Student: How does a small helical binder grip a surface where aromatic and aliphatic side chains lie among lysines and polar groups? The target is a polysaccharide biosynthesis domain-containing protein from Flavobacteriales.

Target sequence: MDLYEKLVKTNPGNGSVNEYRYLGALIEKYAPGNLLVFSVGKDSNLWMTLNKNGNTVFCEDVRKWIRFSRKITPEINVVKVNYRTRRKQWEELLGQDHKLQMRLPDFVKNTVWDVVFVDGPRGYNDKVPGRMQSIFSAAQLKTRNLLVHDCDREVEKTYFTEYIGKPTHVVEKLYHKEFVL

Starting 67-residue minibinder: SKAEEALKHLQALMAKLEKQGGKKNAKFLKLVRSLVDVFLKDDDDTDDETADFLRYGIAAVEQQLAQ

Tutor: It has to cover the greasy patches while giving partners to the polar groups it shields from water. All structures and binding changes here are computed predictions, unconfirmed by measurement. Each trial mutates the template, meaning the best binder so far.

Student: Does glycine 57 to alanine, in helix 3, hurt binding?

Tutor: No, it is predicted to help, and the variant becomes the template. Either residue only grazes target Phe68, though binder Tyr56 gains a hydrogen bond to target Thr73. Alanine may steady the helix, being less flexible than glycine.

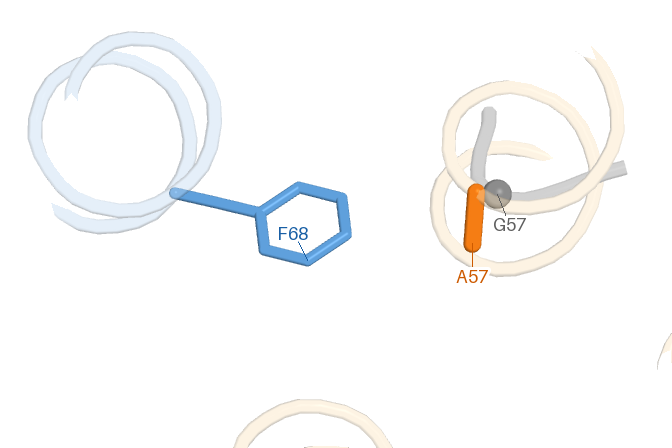
Glycine 57 to alanine near target Phe68, with the old residue gray, the new orange and the target blue. Throughout, dashed lines are the polar contacts of just the one model drawn; the text follows the consensus of the predictions, so the two can differ.

Student: Is leucine 35 to alanine, in helix 2, an improvement or a regression?

Tutor: A large predicted improvement, and it is carried forward. Both side chains rest against target Phe68, Lys71 and Ile72. The smaller one plausibly lets the helices settle together without crowding.

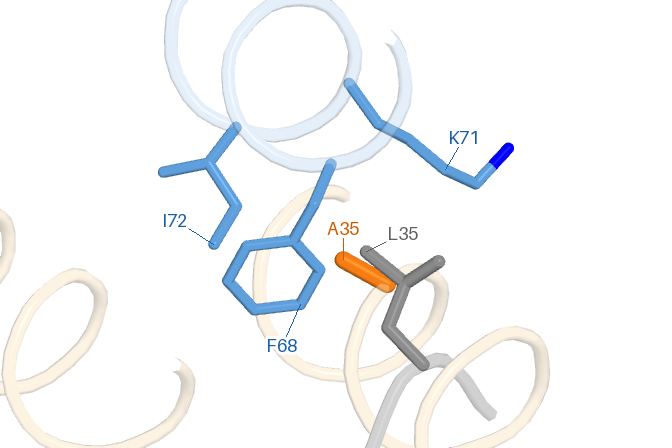
Leucine 35 to alanine beside target Phe68, Lys71 and Ile72.

Student: Do alanine 59 to asparagine and glutamine 63 to methionine, both in helix 3, enhance binding?

Tutor: Yes, predicted binding improves, and both join the template. Asn59 keeps alanine's contact with target Lys42 and adds hydrogen bonds to the backbone of target Asn45 and Leu46. Met63 trades glutamine's hydrogen bond to target Thr49 for packing there, and reaches target Leu3. This trial alone cannot divide the credit.

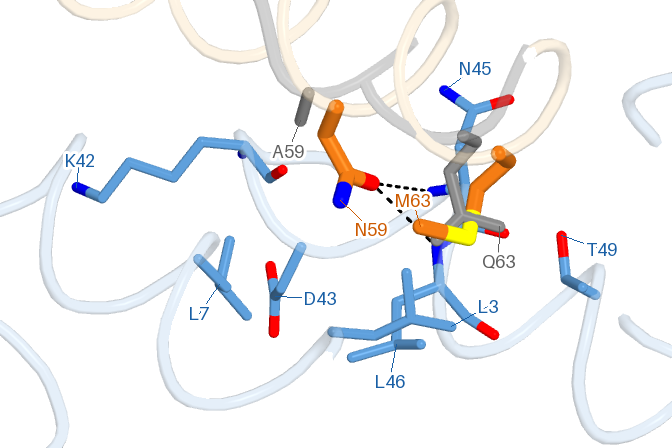
Alanine 59 to asparagine and glutamine 63 to methionine, with target Leu3, Lys42, Asn45, Leu46 and Thr49.

Student: How does returning asparagine 59 to alanine fare?

Tutor: Worse in the prediction, so Asn59 stays. Its backbone hydrogen bonds vanish, and alanine merely brushes target Leu7 and Lys42. This suggests asparagine contributes in its own right.

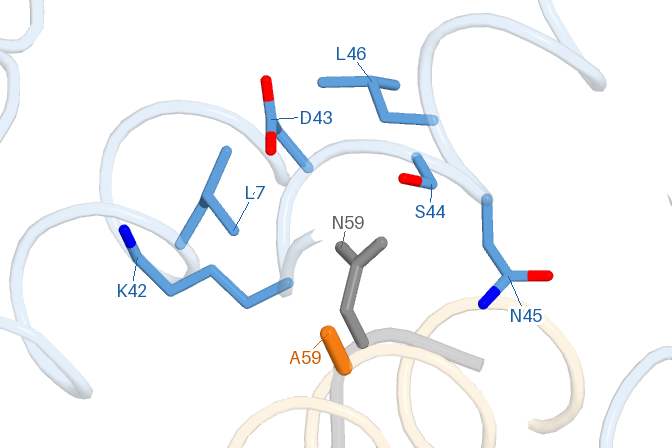
Asparagine 59 to alanine near target Leu7, Lys42, Asn45 and Leu46.

Student: Is binding preserved with aspartate 48 to glutamate?

Tutor: Yes, predicted binding is essentially preserved, and the template stands. Neither acid makes lasting contact with the target from this helix 3 position.

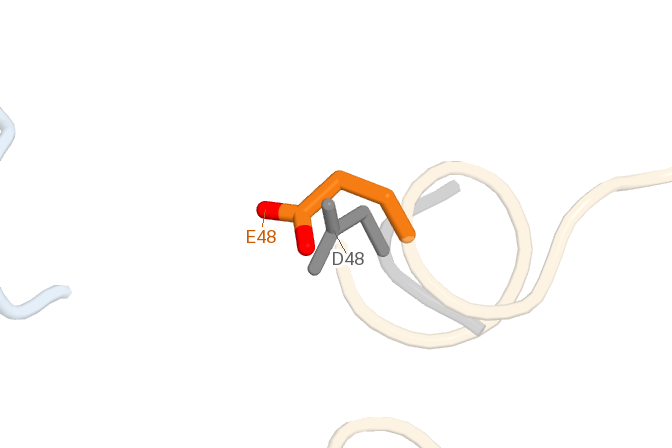
Aspartate 48 to glutamate, with no target residue near enough to draw.

Student: What is the expected outcome of tyrosine 56 to glutamine?

Tutor: Likely much impaired. From helix 3, tyrosine lies against target Val40, Ser44, Trp65, Phe68, Ser69 and Ile72, and hydrogen-bonds to Asn45 and Thr73. Glutamine keeps some of that packing and bonds to target Ser69 and the Gly41 backbone, but apparently cannot replace a broad ring with a polar tip.

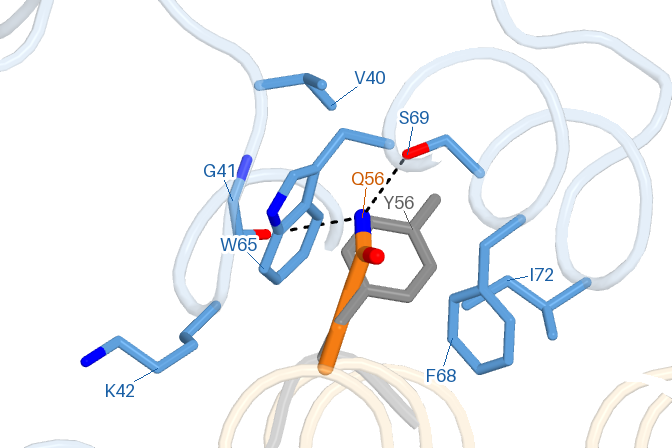
Tyrosine 56 to glutamine among target Gly41, Trp65, Phe68, Ser69 and Ile72.

Student: Does changing alanine 35 back to leucine hurt binding?

Tutor: Yes, predicted binding falls sharply, so Ala35 stays. Leucine touches target Lys71 and Ile72 but loses Phe68, while binder Tyr56 and Asn59 lose their hydrogen bonds to target Asn45. Bulk here seems to disturb the fit across the interface.

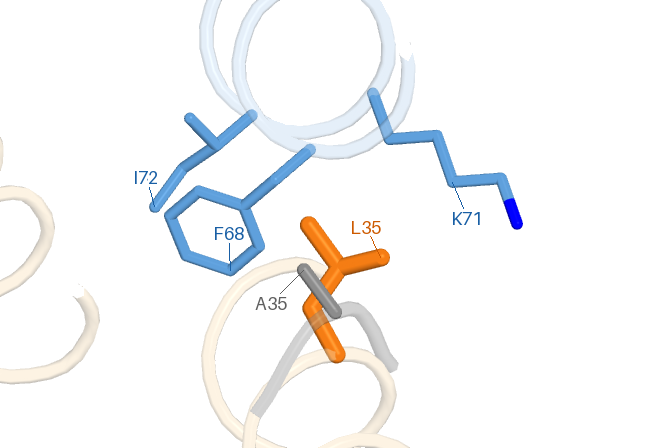
Alanine 35 to leucine beside target Phe68, Lys71 and Ile72.

Student: Is phenylalanine 28 to leucine with glutamate 49 to threonine an improvement or a regression?

Tutor: A predicted regression. Position 28, in helix 2, only skims target Ile72 either way, whereas position 49, in helix 3, loses its salt bridge to target Arg122. The lost charge pair is a likely cause, but neither mutation is tested alone.

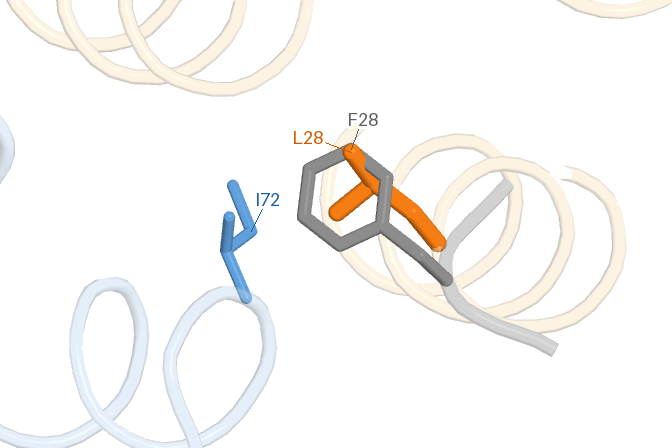
Phenylalanine 28 to leucine near target Ile72.

Student: Does methionine 63 to glutamate enhance binding?

Tutor: No, it reduces predicted binding. Glutamate hydrogen-bonds to target Thr49 but gives up Leu3, and binder Asn59 swaps its backbone partners for target Lys42. A charge probably sits poorly beside the target's leucines.

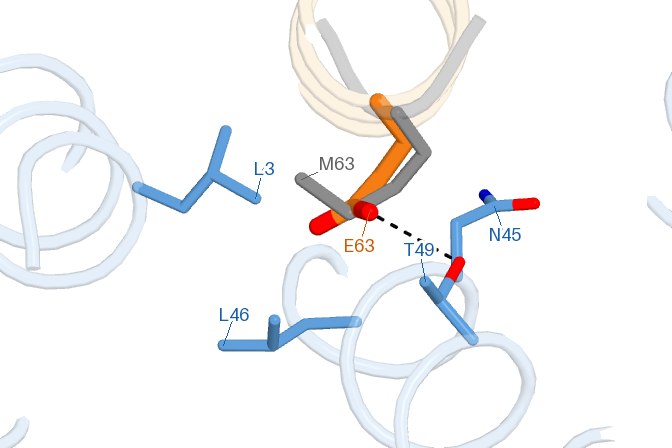
Methionine 63 to glutamate with target Leu3, Asn45, Leu46 and Thr49.

Student: How does arginine 55 to threonine, in helix 3, fare?

Tutor: About equally in the prediction, so arginine stays. Its hydrogen bond to the target Thr10 backbone gives way to bonds from binder Thr55 and Asp52 to target Asn11. Binder Asn59 loses its backbone bonds, so gains and losses may cancel.

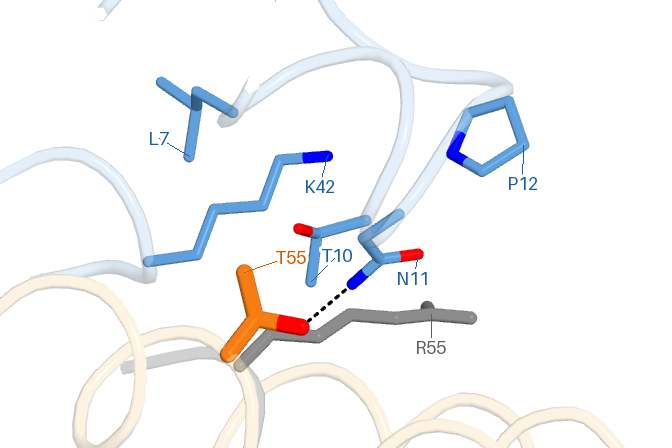
Arginine 55 to threonine near target Thr10, Asn11 and Lys42.

Student: Is binding preserved with valine 32 to leucine plus asparagine 59 to aspartate?

Tutor: No, predicted binding is greatly reduced. Position 32, in helix 2, loses its faint touch on target Ile72. Asp59 bonds to target Thr10 and Asn11 instead of the Asn45 and Leu46 backbone. Aspartate lacks asparagine's side-chain hydrogen donor, which may matter, but either mutation could be responsible.

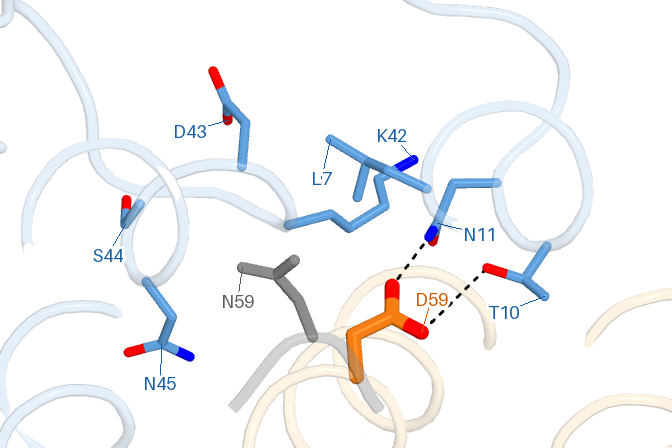
Asparagine 59 to aspartate near target Thr10, Asn11, Lys42 and Asn45.

Student: What should we expect from phenylalanine 53 to glutamine with asparagine 59 to serine?

Tutor: Likely impaired binding. In helix 3, Gln53 retains target Phe68 but loses the ring's contacts with Lys64 and Trp65. The shorter Ser59 bonds to the backbone of target Lys42 rather than Asn45 and Leu46. Their separate costs are unknown.

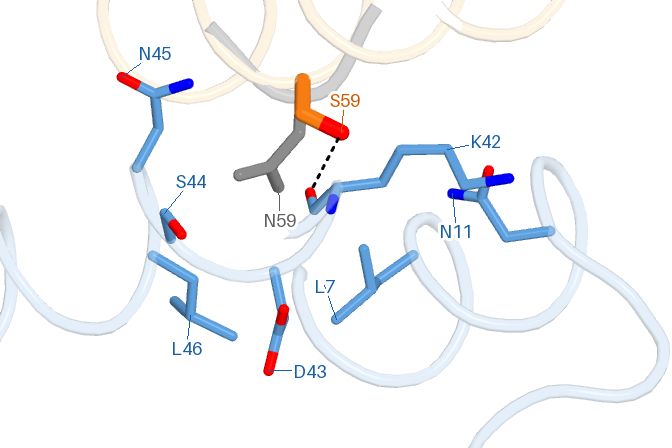
Asparagine 59 to serine near target Lys42, Asn45 and Leu46.

Student: Do leucine 31 to arginine and methionine 63 to phenylalanine hurt binding?

Tutor: No, predicted binding is essentially unchanged, and neither is kept. In helix 2, Arg31 still meets target Pro74 and adds a hydrogen bond to the Ile72 backbone. Phe63 loses target Thr49, and binder Asn59 loses its backbone bonds. A tie can hide opposing effects.

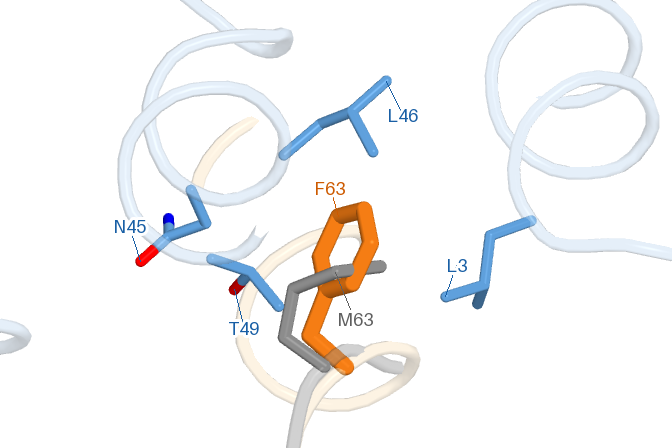
Methionine 63 to phenylalanine with target Leu3, Asn45, Leu46 and Thr49.

Student: Is phenylalanine 53 to tyrosine an improvement or a regression?

Tutor: Neither; it is predicted to perform on par. Both rings lie against target Lys64, Trp65 and Phe68, and the hydroxyl seems to add nothing.

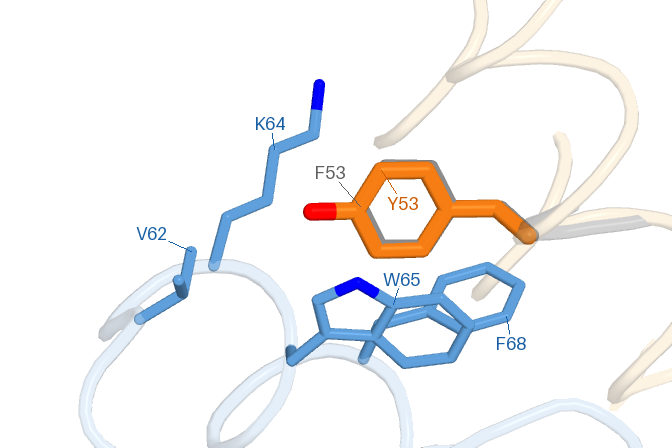
Phenylalanine 53 to tyrosine beside target Lys64, Trp65 and Phe68.

Student: Does valine 36 to leucine, in helix 2, enhance binding?

Tutor: No, modelled binding is about the same. Valine hardly reaches target Phe68 and leucine makes no stable contact, so little appears to be at stake.

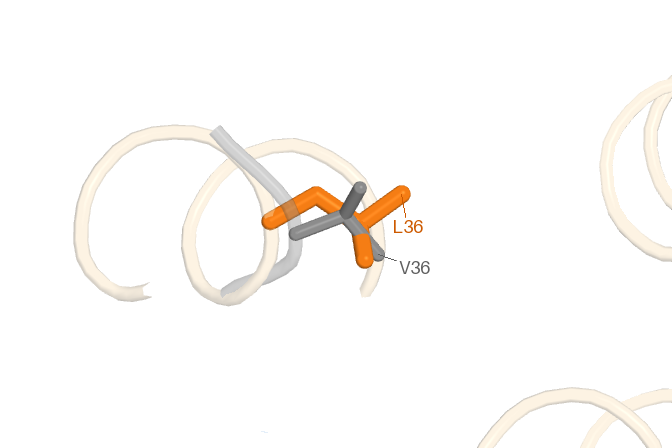
Valine 36 to leucine, with no target residue near enough to draw.

Student: How does aspartate 43 to glutamine, in the binder's loop, fare?

Tutor: About equally, by prediction. Its salt bridge to target Lys64 disappears, but binder Asp45 also pairs with that lysine, which may cushion the loss.

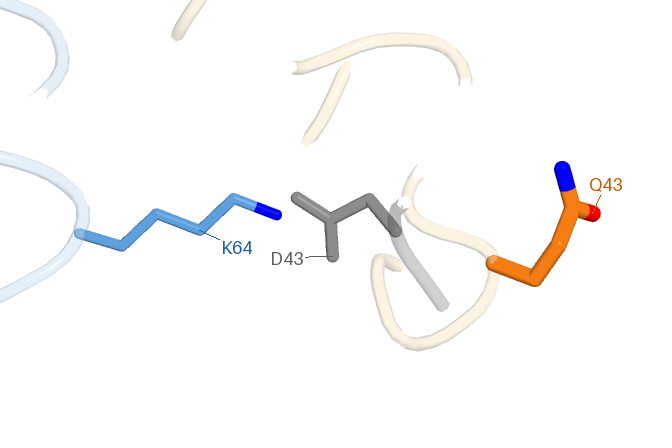
Aspartate 43 to glutamine near target Lys64.

Student: Is binding preserved with methionine 63 to phenylalanine alone?

Tutor: No, predicted binding is reduced. The ring meets the same target residues as methionine, but binder Tyr56 and Asn59 lose their hydrogen bonds to target Asn45. A rigid ring may fit less well than a flexible chain, and Arg31 may offset that cost in the earlier pair.

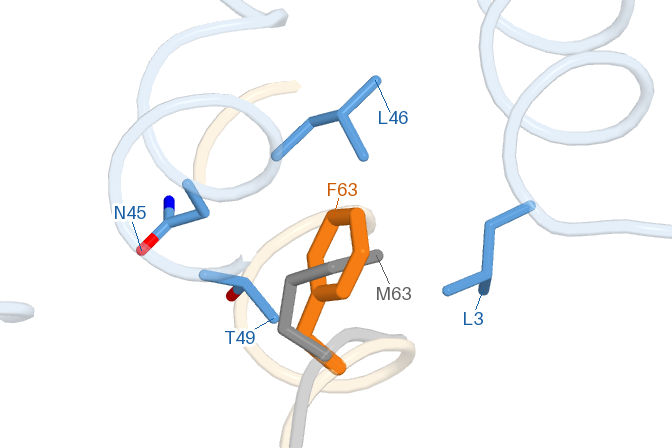
Methionine 63 to phenylalanine beside target Leu3, Asn45, Leu46 and Thr49.

Student: Which design is best overall?

Tutor: The template carrying Ala35, Ala57, Asn59 and Met63. It is predicted to bind far better than the start, with a confidently modelled interface.

Its sequence: SKAEEALKHLQALMAKLEKQGGKKNAKFLKLVRSAVDVFLKDDDDTDDETADFLRYAINAVEMQLAQ

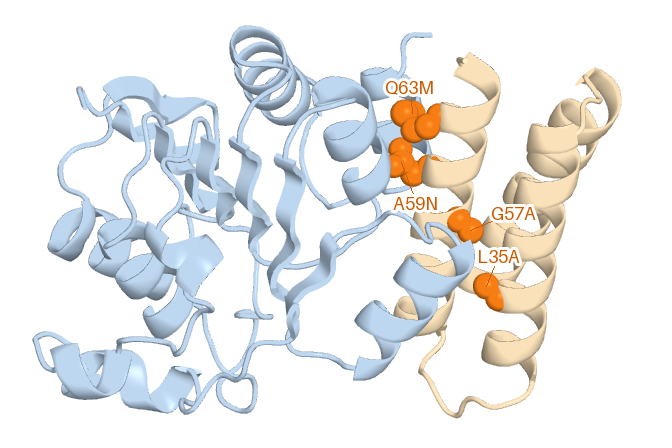
The final complex, with the target pale blue, the binder pale orange and side chains that differ from the start as orange spheres.

Student: What does this target want from a binder?

Tutor: The predictions favor aromatic rings against target Trp65 and Phe68: tyrosine at binder position 56, and phenylalanine or tyrosine at 53. They favor small alanine at 35, alanine over glycine at 57, asparagine at 59 within reach of the target backbone, and flexible, nonpolar methionine at 63. Binder Glu49 is probably worth keeping opposite target Arg122, while binder positions 36, 43, 48 and 55 tolerate the mutations tried.

Above all, they argue against leucine's bulk at 35 and losing the ring at 56. They also disfavor alanine at 59, and glutamate or a lone phenylalanine mutation at 63. Aspartate and serine at 59 are suspect, though each appears only alongside another mutation.